Substitutions in a minibinder against the Vsr endonuclease

The target is the DNA mismatch endonuclease Vsr from Burkholderiales.

Target sequence: MADIVSPSARSAMMSKIRSGNTAPELTVRKLLFARGIRYQLHRKDLPGKPDLVFPRFKAVILIHGCFWHMHGNGCYLSKRPSSNTEFWDTKLGKNKERDKRVVEQLLSMGWRVCTVWECAVRAKKPEQLAGLVDIIYSWLHSDEQQFETEAVQKGSK

Starting minibinder: DEEAVRELIYQFRQALAKMLEAEEEGEEAYREMLEDYDEEDVRHMLEHLESYDPADYPELAERLEETRELLRIQIARMRARRAAQ

Predicted starting complex, target first:
């Protein structure tokens, strides 16, 4: 029997998991790059290891999955599991508290922080994604310290 | 409801993908990934999906069962990696 931790076992699992969906992180990176905006990936020396780092703008982008980071606010992707609720409340609550601390730390270091939620990216038409990138572009060139994408409600596709 | 179960299946499969990507990247990335998804977390993902009866979700039954199996395999893989260290 093949070793379950082998590279081939990992590849077999991955092929079953992926069905062609593009990760929100990759979508945002491609759109910004196409607009001529350059970034650094995953600076491990920064709190929260932000997904995108823009030294020129002293800014970072955090890209959050709406389920795992408890977007809330009626977000259609932010549903809580209906069973084992004590575990999930604890797990997701710790994530949210860590996210708050990460933002506070980044701001205290002089970094501006943009949070892009999965719902702002997932299953969006090209014109909606262009609008999102326009908003991010404007924010990068502004002096605003924080920005956060709005929650997408059920049925708003 | 069916939409909620479909979303959980999607989210747990995405978590599995992130775990596998970290493993492929190397030991440091794997240790960092464990801060987001440790073995206890994966067991609770499995337990939650096991609370749904596939007969109640016929259009999702195959994906539900496949995702449970992937989670079981991942738990075994995490245990094997820990034992080898």
């Amino acid at each position: 029997m093949a070793d379950i931790v082998s590279p081939s076992a990992r590849s077999a699992m991955m092929s079953k998991i992926r069905s062609g969906n593009t990760a929100p992180e990759l979508t945002v990176r491609k759109l910004l790059f196409a607009r001529g905006i350059r970034y650094q990936l995953h600076r491990k020396d920064l709190p929260g290891k932000p997904d995108l780092v823009f030294p020129r703008f002293k800014a970072v982008i955090l890209i959050h999955g709406c389920f795992w980071h408890m977007h809330g606010n009626g977000c259609y992707l932010s549903k809580r599991p209906s069973s084992n609720t004590e575990f999930w409340d604890t797990k997701l609550g710790k994530n949210k508290e860590r996210d708050k601390r990460v933002v506070e730390q980044l701001l205290s270091m002089g970094w501006r922080v943009c949070t892009v939620w999965e719902c702002a990216v997932r299953a969006k038409k090209p014109e909606q994604l262009a609008g999102l990138v326009d908003i991010i572009y404007s924010w990068l060139h502004s002096d605003e310290q924080q920005f956060e994408t709005e929650a997408v409600q059920k049925g708003s596709k | 409801d069916e939409e909620a179960v479909r979303e959980l299946i999607y989210q747990f499969r995405q978590a599995l993908a992130k775990m596998l990507e970290a493993e492929e990247e190397g030991e440091e990335a794997y240790r960092e990934m464990l801060e987001d998804y440790d073995e206890e977390d994966v067991r609770h993902m499995l337990e939650h999906l096991e609370s749904y009866d596939p007969a109640d979700y016929p259009e999702l039954a195959e994906r539900l069962e496949e995702t449970r199996e992937l989670l079981r395999i991942q738990i075994a893989r995490m245990r094997a990696r820990r034992a080898a260290q």

Every structure and binding outcome here is computed, and none is measured.

The first variant changes His44 to Leu in the binder's helix 3 and Arg77 to Ile in helix 4. His44 hydrogen bonds to target Asn84 and touches Phe87, while Arg77 meets target Ile4, Val5 and Met13. Compared with the start, predicted affinity shows no change. Both positions lose a hydrogen bond but keep nonpolar contacts, which may be enough. Neither substitution is kept.

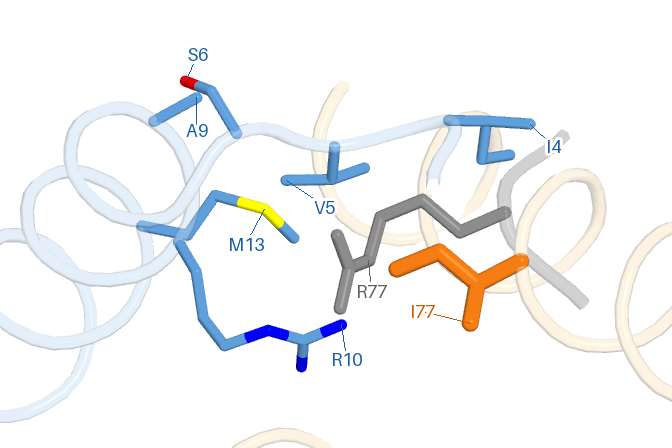
Arg77 to Ile near target Ile4, Val5 and Met13, with the old side chain gray, the new one orange and target residues blue. In every panel, a dashed line is a polar contact in that particular model; only those that persist from model to model count as bonds in the text.

Next come Ala4 to Tyr in helix 1 and Met45 to Tyr in helix 3. Ala4 grazes target Lys79, and Met45 lies against target Trp68 and Trp88. Modelled affinity is maintained. Tyr4 reaches target Phe67 and Lys79, and Tyr45 keeps both tryptophans, but other binder residues lose contact with Phe67 and Trp68, perhaps cancelling any gain. The starting design stays.

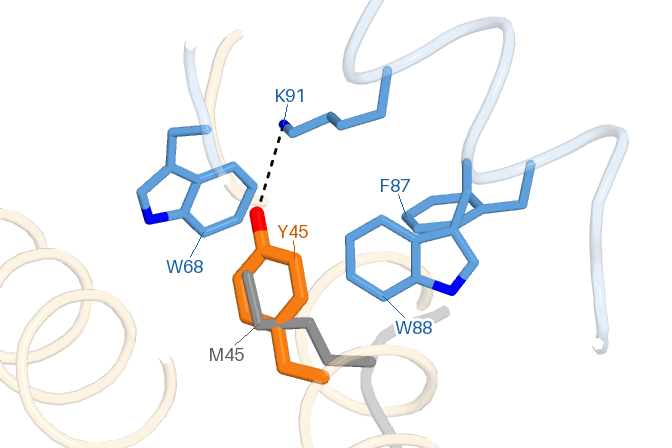
Met45 to Tyr beside target Trp68 and Trp88.

Glu27 to Pro in helix 2 is paired with Glu66 to Asp in helix 4. Glu27 has no lasting partner, and Glu66 only brushes target Lys16. Predicted binding is on par with the start. Neither new residue holds a target contact, which probably explains the tie, and both are dropped.

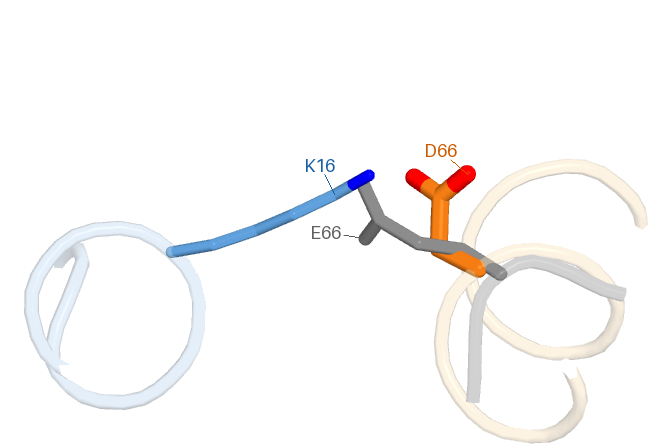
Glu66 to Asp near target Lys16.

Leu20 to His and Glu24 to Met both fall in helix 1. Both old residues touch target Arg10, and Leu20 also covers Met13 and Met14. The variant is expected to be just as able to bind. His20 hydrogen bonds to target Arg10 and touches Ser11 and Met14, while Met24 disengages. It looks like an even trade and is not kept.

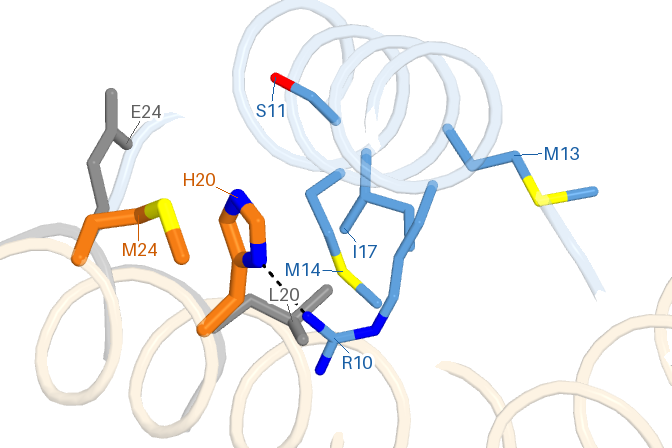
Leu20 to His and Glu24 to Met near target Arg10, Ser11 and Met14.

Another variant combines Ala4 to Gln, near target Lys79, with Glu24 to Tyr, against target Arg10. In silico, affinity matches the start. Gln4 bonds to the backbone of target Arg80 and Tyr24 stays on Arg10, but binder Glu23 loses its salt bridge to that arginine, a possible offset. The starting design stays.

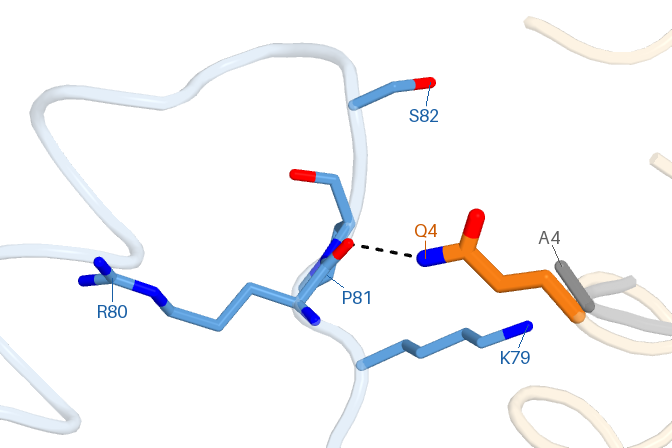
Ala4 to Gln beside target Lys79 and Arg80.

Gln11 to Ala and Glu24 to Ala shorten two helix 1 side chains. Gln11 touches target Phe67 and hydrogen bonds to Glu118, and Glu24 rests on target Arg10. Once they are introduced, the predicted interaction strengthens. Ala11 keeps Phe67 and makes a backbone hydrogen bond to target Trp68, while Ala24 still touches Arg10. Less bulk may let the helix settle closer, though neither substitution is tested alone. This becomes the best design so far.

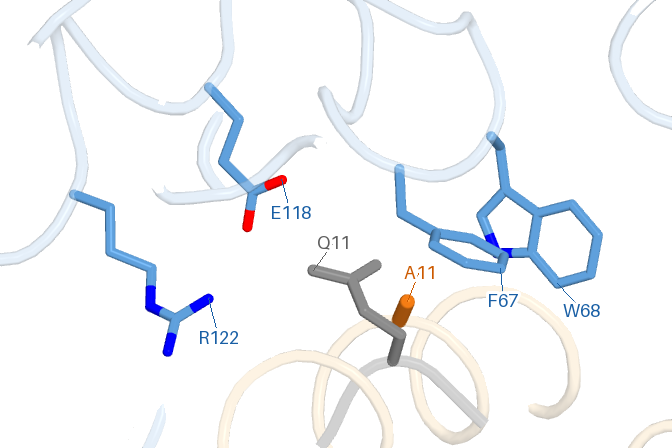
Gln11 to Ala among target Phe67, Trp68 and Glu118.

On that background come Glu25 to Arg in helix 1 and Tyr37 to Asn in a loop. Glu25 forms a salt bridge with target Lys44, and Tyr37 leans on target Trp68. Against the best design so far, computed affinity shows no change. Both contacts go, but Asn37 bonds to target Lys91 and binder Ala11 settles against Trp68, which may compensate. The pair is dropped.

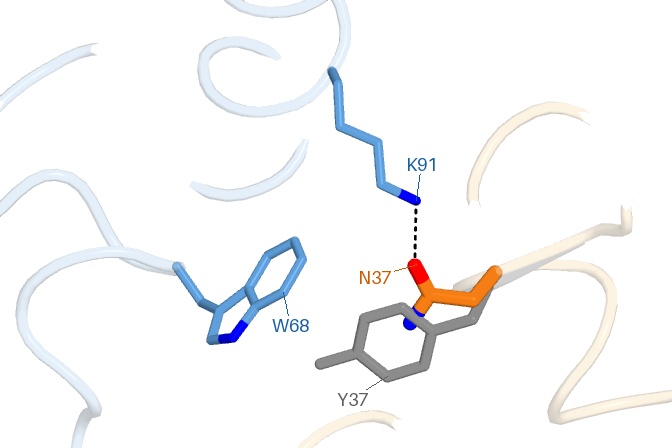
Tyr37 to Asn near target Trp68 and Lys91.

Glu66 to Asp returns, now with Arg82 to Ala, also in helix 4. Glu66 skims target Lys16, and Arg82 has no stable partner. Predicted affinity is maintained. Neither replacement engages the target, so little seems to be at stake, and neither is kept.

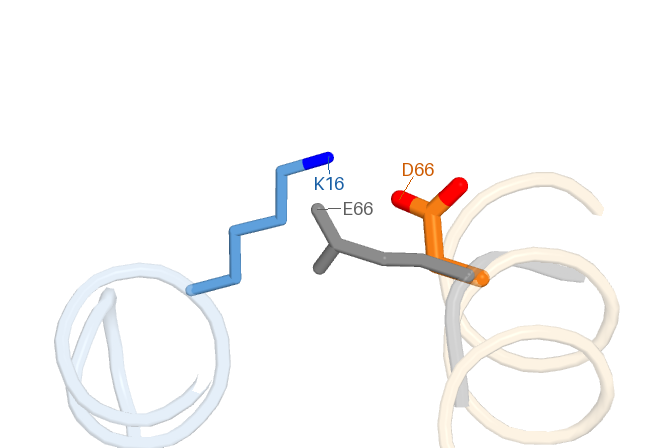
Glu66 to Asp with target Lys16.

The next variant makes Tyr37 to Phe and, in helix 3, Asp41 to Glu. Tyr37 contacts target Trp68, while Asp41 touches target Phe87 and pairs with Lys91. Modelled binding is on par with the best design so far. All these contacts survive, suggesting that the hydroxyl and the acid's length matter little. Neither change carries forward.

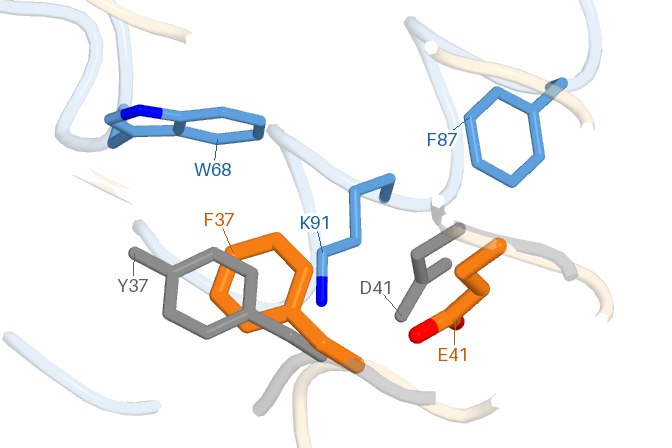
Asp41 to Glu and Tyr37 to Phe beside target Trp68, Phe87 and Lys91.

Glu23 to Tyr in helix 1 comes with His44 to Leu. Glu23 forms a salt bridge with target Arg10, and His44 lies against target Asn84 and Phe87. The variant is expected to be less able to bind. Tyr23 touches target Asp3 instead, binder Ala24 also loses Arg10, and Leu44 keeps only Phe87. Since Leu44 is tolerated in an earlier pairing, releasing Arg10 is the likelier cause. Both are discarded.

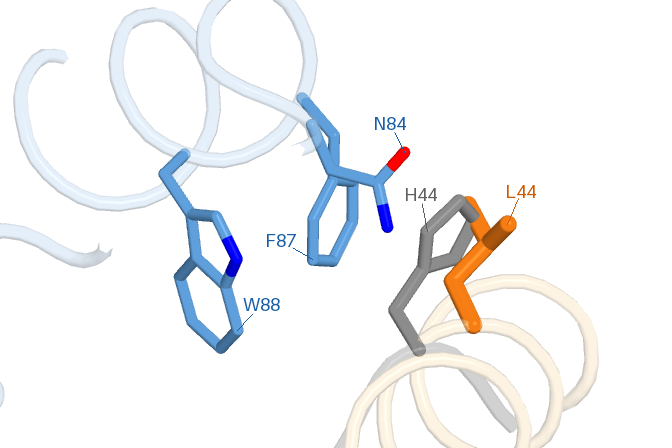
His44 to Leu near target Asn84, Phe87 and Trp88.

Then come Glu7 to Ile in helix 1 and His48 to Arg in helix 3. Glu7 touches target Leu77 and pairs with Arg122 but sits near the like-charged Glu118. His48 meets target Pro81 and bonds to Ser83. In silico, affinity is level with the best design so far. Ile7 contacts target Leu77 and Lys79, perhaps shedding an attraction and a repulsion together, and Arg48 repeats the histidine's contacts. Neither is kept.

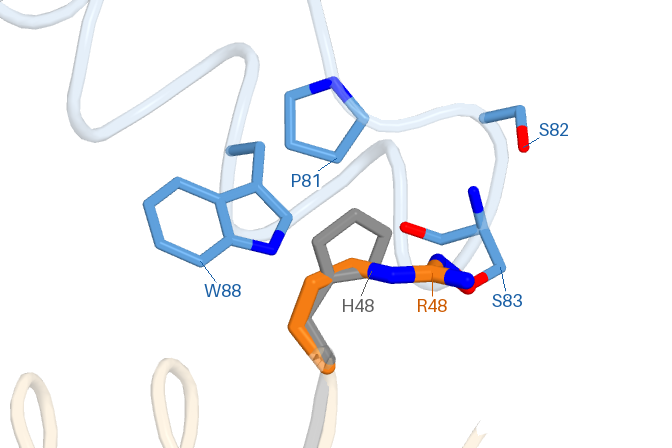
His48 to Arg beside target Pro81 and Ser83.

His44 to Asn is tried with Leu70 to Met in helix 4. His44 touches target Asn84 and Phe87, and Leu70 touches target Met13 and Lys16. With both introduced, the predicted interaction persists unaltered. Asn44 bonds to Asn84 and Met70 adds target Ile17, but binder Leu16 loses Ile17, so contacts seem merely redistributed. The pair is dropped.

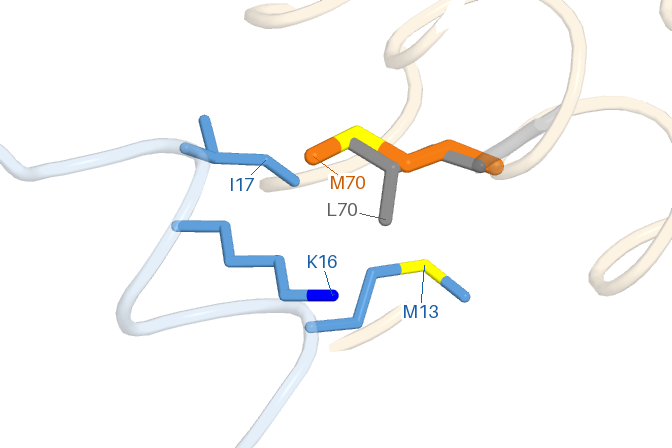
Leu70 to Met among target Met13, Lys16 and Ile17.

Leu20 to Glu is combined with Gln74 to Met in helix 4. Leu20 lies across target Arg10, Met13 and Met14, and Gln74 grazes Met13. Compared with the best design so far, the binder shows a gain in predicted affinity. Glu20 keeps those contacts, reaches target Ile17, and adds a salt bridge and a backbone hydrogen bond to Arg10. Met74 still only grazes Met13, so the new charge pair is the likelier explanation, though it is not isolated. Helix 1 also gains contacts with target Asn21 and Thr22. Both substitutions carry forward.

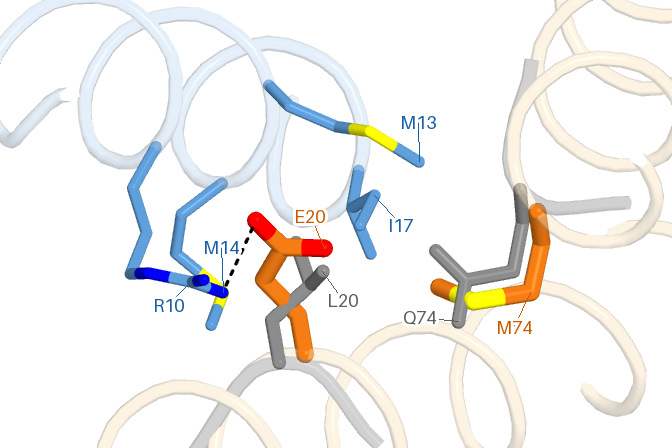
Leu20 to Glu and Gln74 to Met near target Arg10, Met13, Met14 and Ile17.

Next are Ala15 to Pro in helix 1 and Tyr52 to His in a loop. Ala15 sits against target Trp68, and Tyr52 brushes target Ser82. Computed affinity is maintained. Pro15 keeps Trp68, which may explain the tie despite proline's tendency to strain helices, and His52 has no lasting contact. Neither is kept.

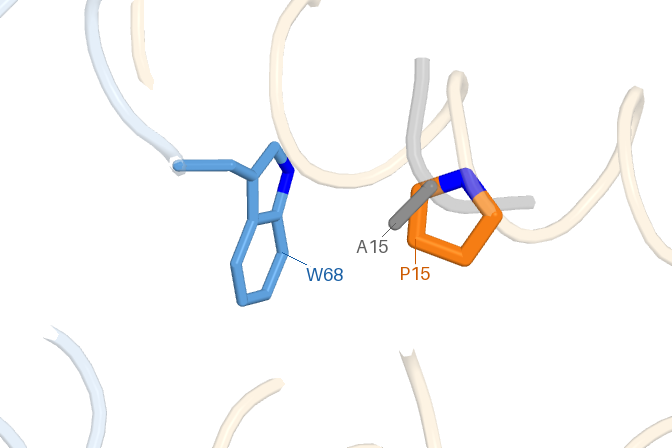
Ala15 to Pro beside target Trp68.

Asp41 to Thr and His48 to Tyr both alter helix 3. Asp41 touches target Phe87 and pairs with Lys91, while His48 runs along target Pro81 to Ser83, bonding to the latter. Predicted binding is stronger than that of the best design so far. Thr41 gives up the salt bridge but touches Phe87, Lys91 and now target Trp68, and Tyr48 keeps only Pro81. Threonine's methyl group may suit this aromatic patch, although new salt bridges from binder Glu20 and Glu66 to target Arg18 and Lys16, respectively, could also contribute. Both are kept.

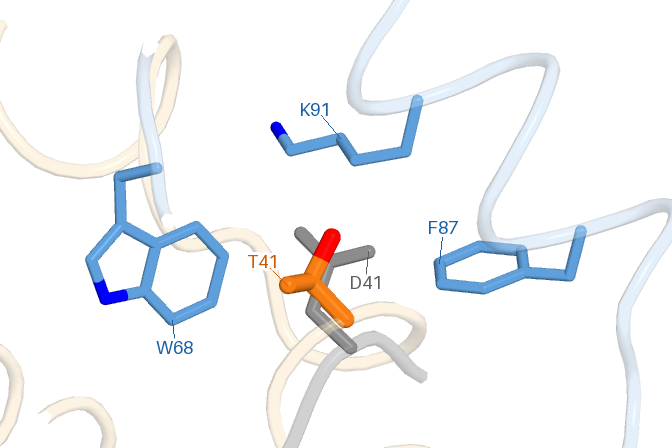
Asp41 to Thr among target Trp68, Phe87 and Lys91.

Gln14 to Thr and Glu20 to Asp trim two helix 1 side chains. Gln14 bonds to the backbone of target Asn21 and Thr22, and Glu20 bridges target Arg10 and Arg18 while touching Met14. The variant is expected to be less able to bind. Thr14 bonds only to Asn21, and Asp20 keeps Met14 and Arg18 but loses Arg10. Shorter reach at either position could be responsible, and both are discarded.

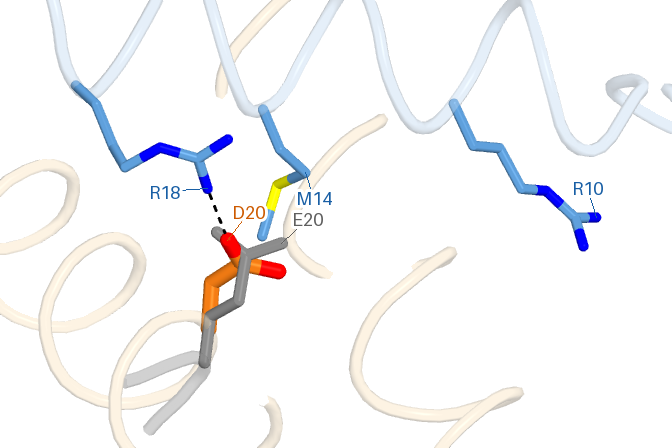
Glu20 to Asp near target Arg10, Met14 and Arg18.

The overall best design carries Gln11 to Ala, Leu20 to Glu, Glu24 to Ala, Asp41 to Thr, His48 to Tyr and Gln74 to Met. It is predicted to bind far better than the start, with a confidently modelled interface.

Final sequence: DEEAVRELIYAFRQALAKMEEAEAEGEEAYREMLEDYDEETVRHMLEYLESYDPADYPELAERLEETRELLRIMIARMRARRAAQ

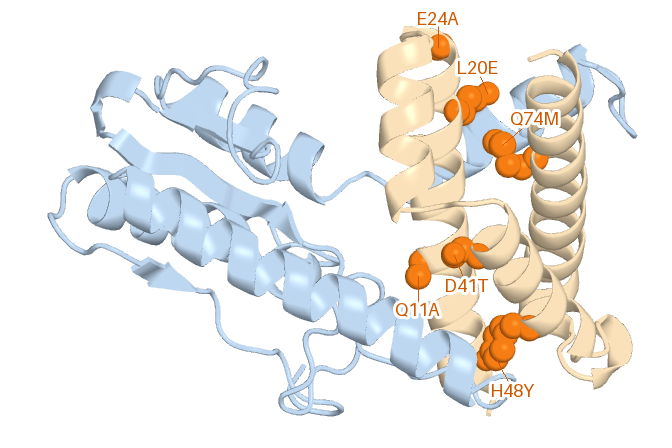
The final complex, with the target pale blue, the binder pale orange and side chains that differ from the start as orange spheres.

For this target, the predictions favor covering the aromatic patch of Phe67, Trp68, Phe87 and Trp88 with largely nonpolar side chains. The binder uses small ones at Ala11, Ala15 and Thr41, and larger ones at Leu8, Phe12, Tyr37 and Met45, with Tyr48 against nearby target Pro81. They also favor acids facing the target's basic residues, notably a glutamate at binder position 20 that reaches both Arg10 and Arg18, supported by binder Glu7, Glu32, Asp36 and Glu66. A long polar side chain at binder position 14 appears to suit the target backbone at Asn21 and Thr22.

The main thing to avoid appears to be losing the hold on target Arg10. Both variants with weaker predicted binding give up a salt bridge to it, although another does so without penalty while binder Tyr24 stays against it. Extra bulk at binder position 4 and changes away from the interface bring no predicted gain. Because the substitutions come in pairs, these preferences for single positions remain inferences.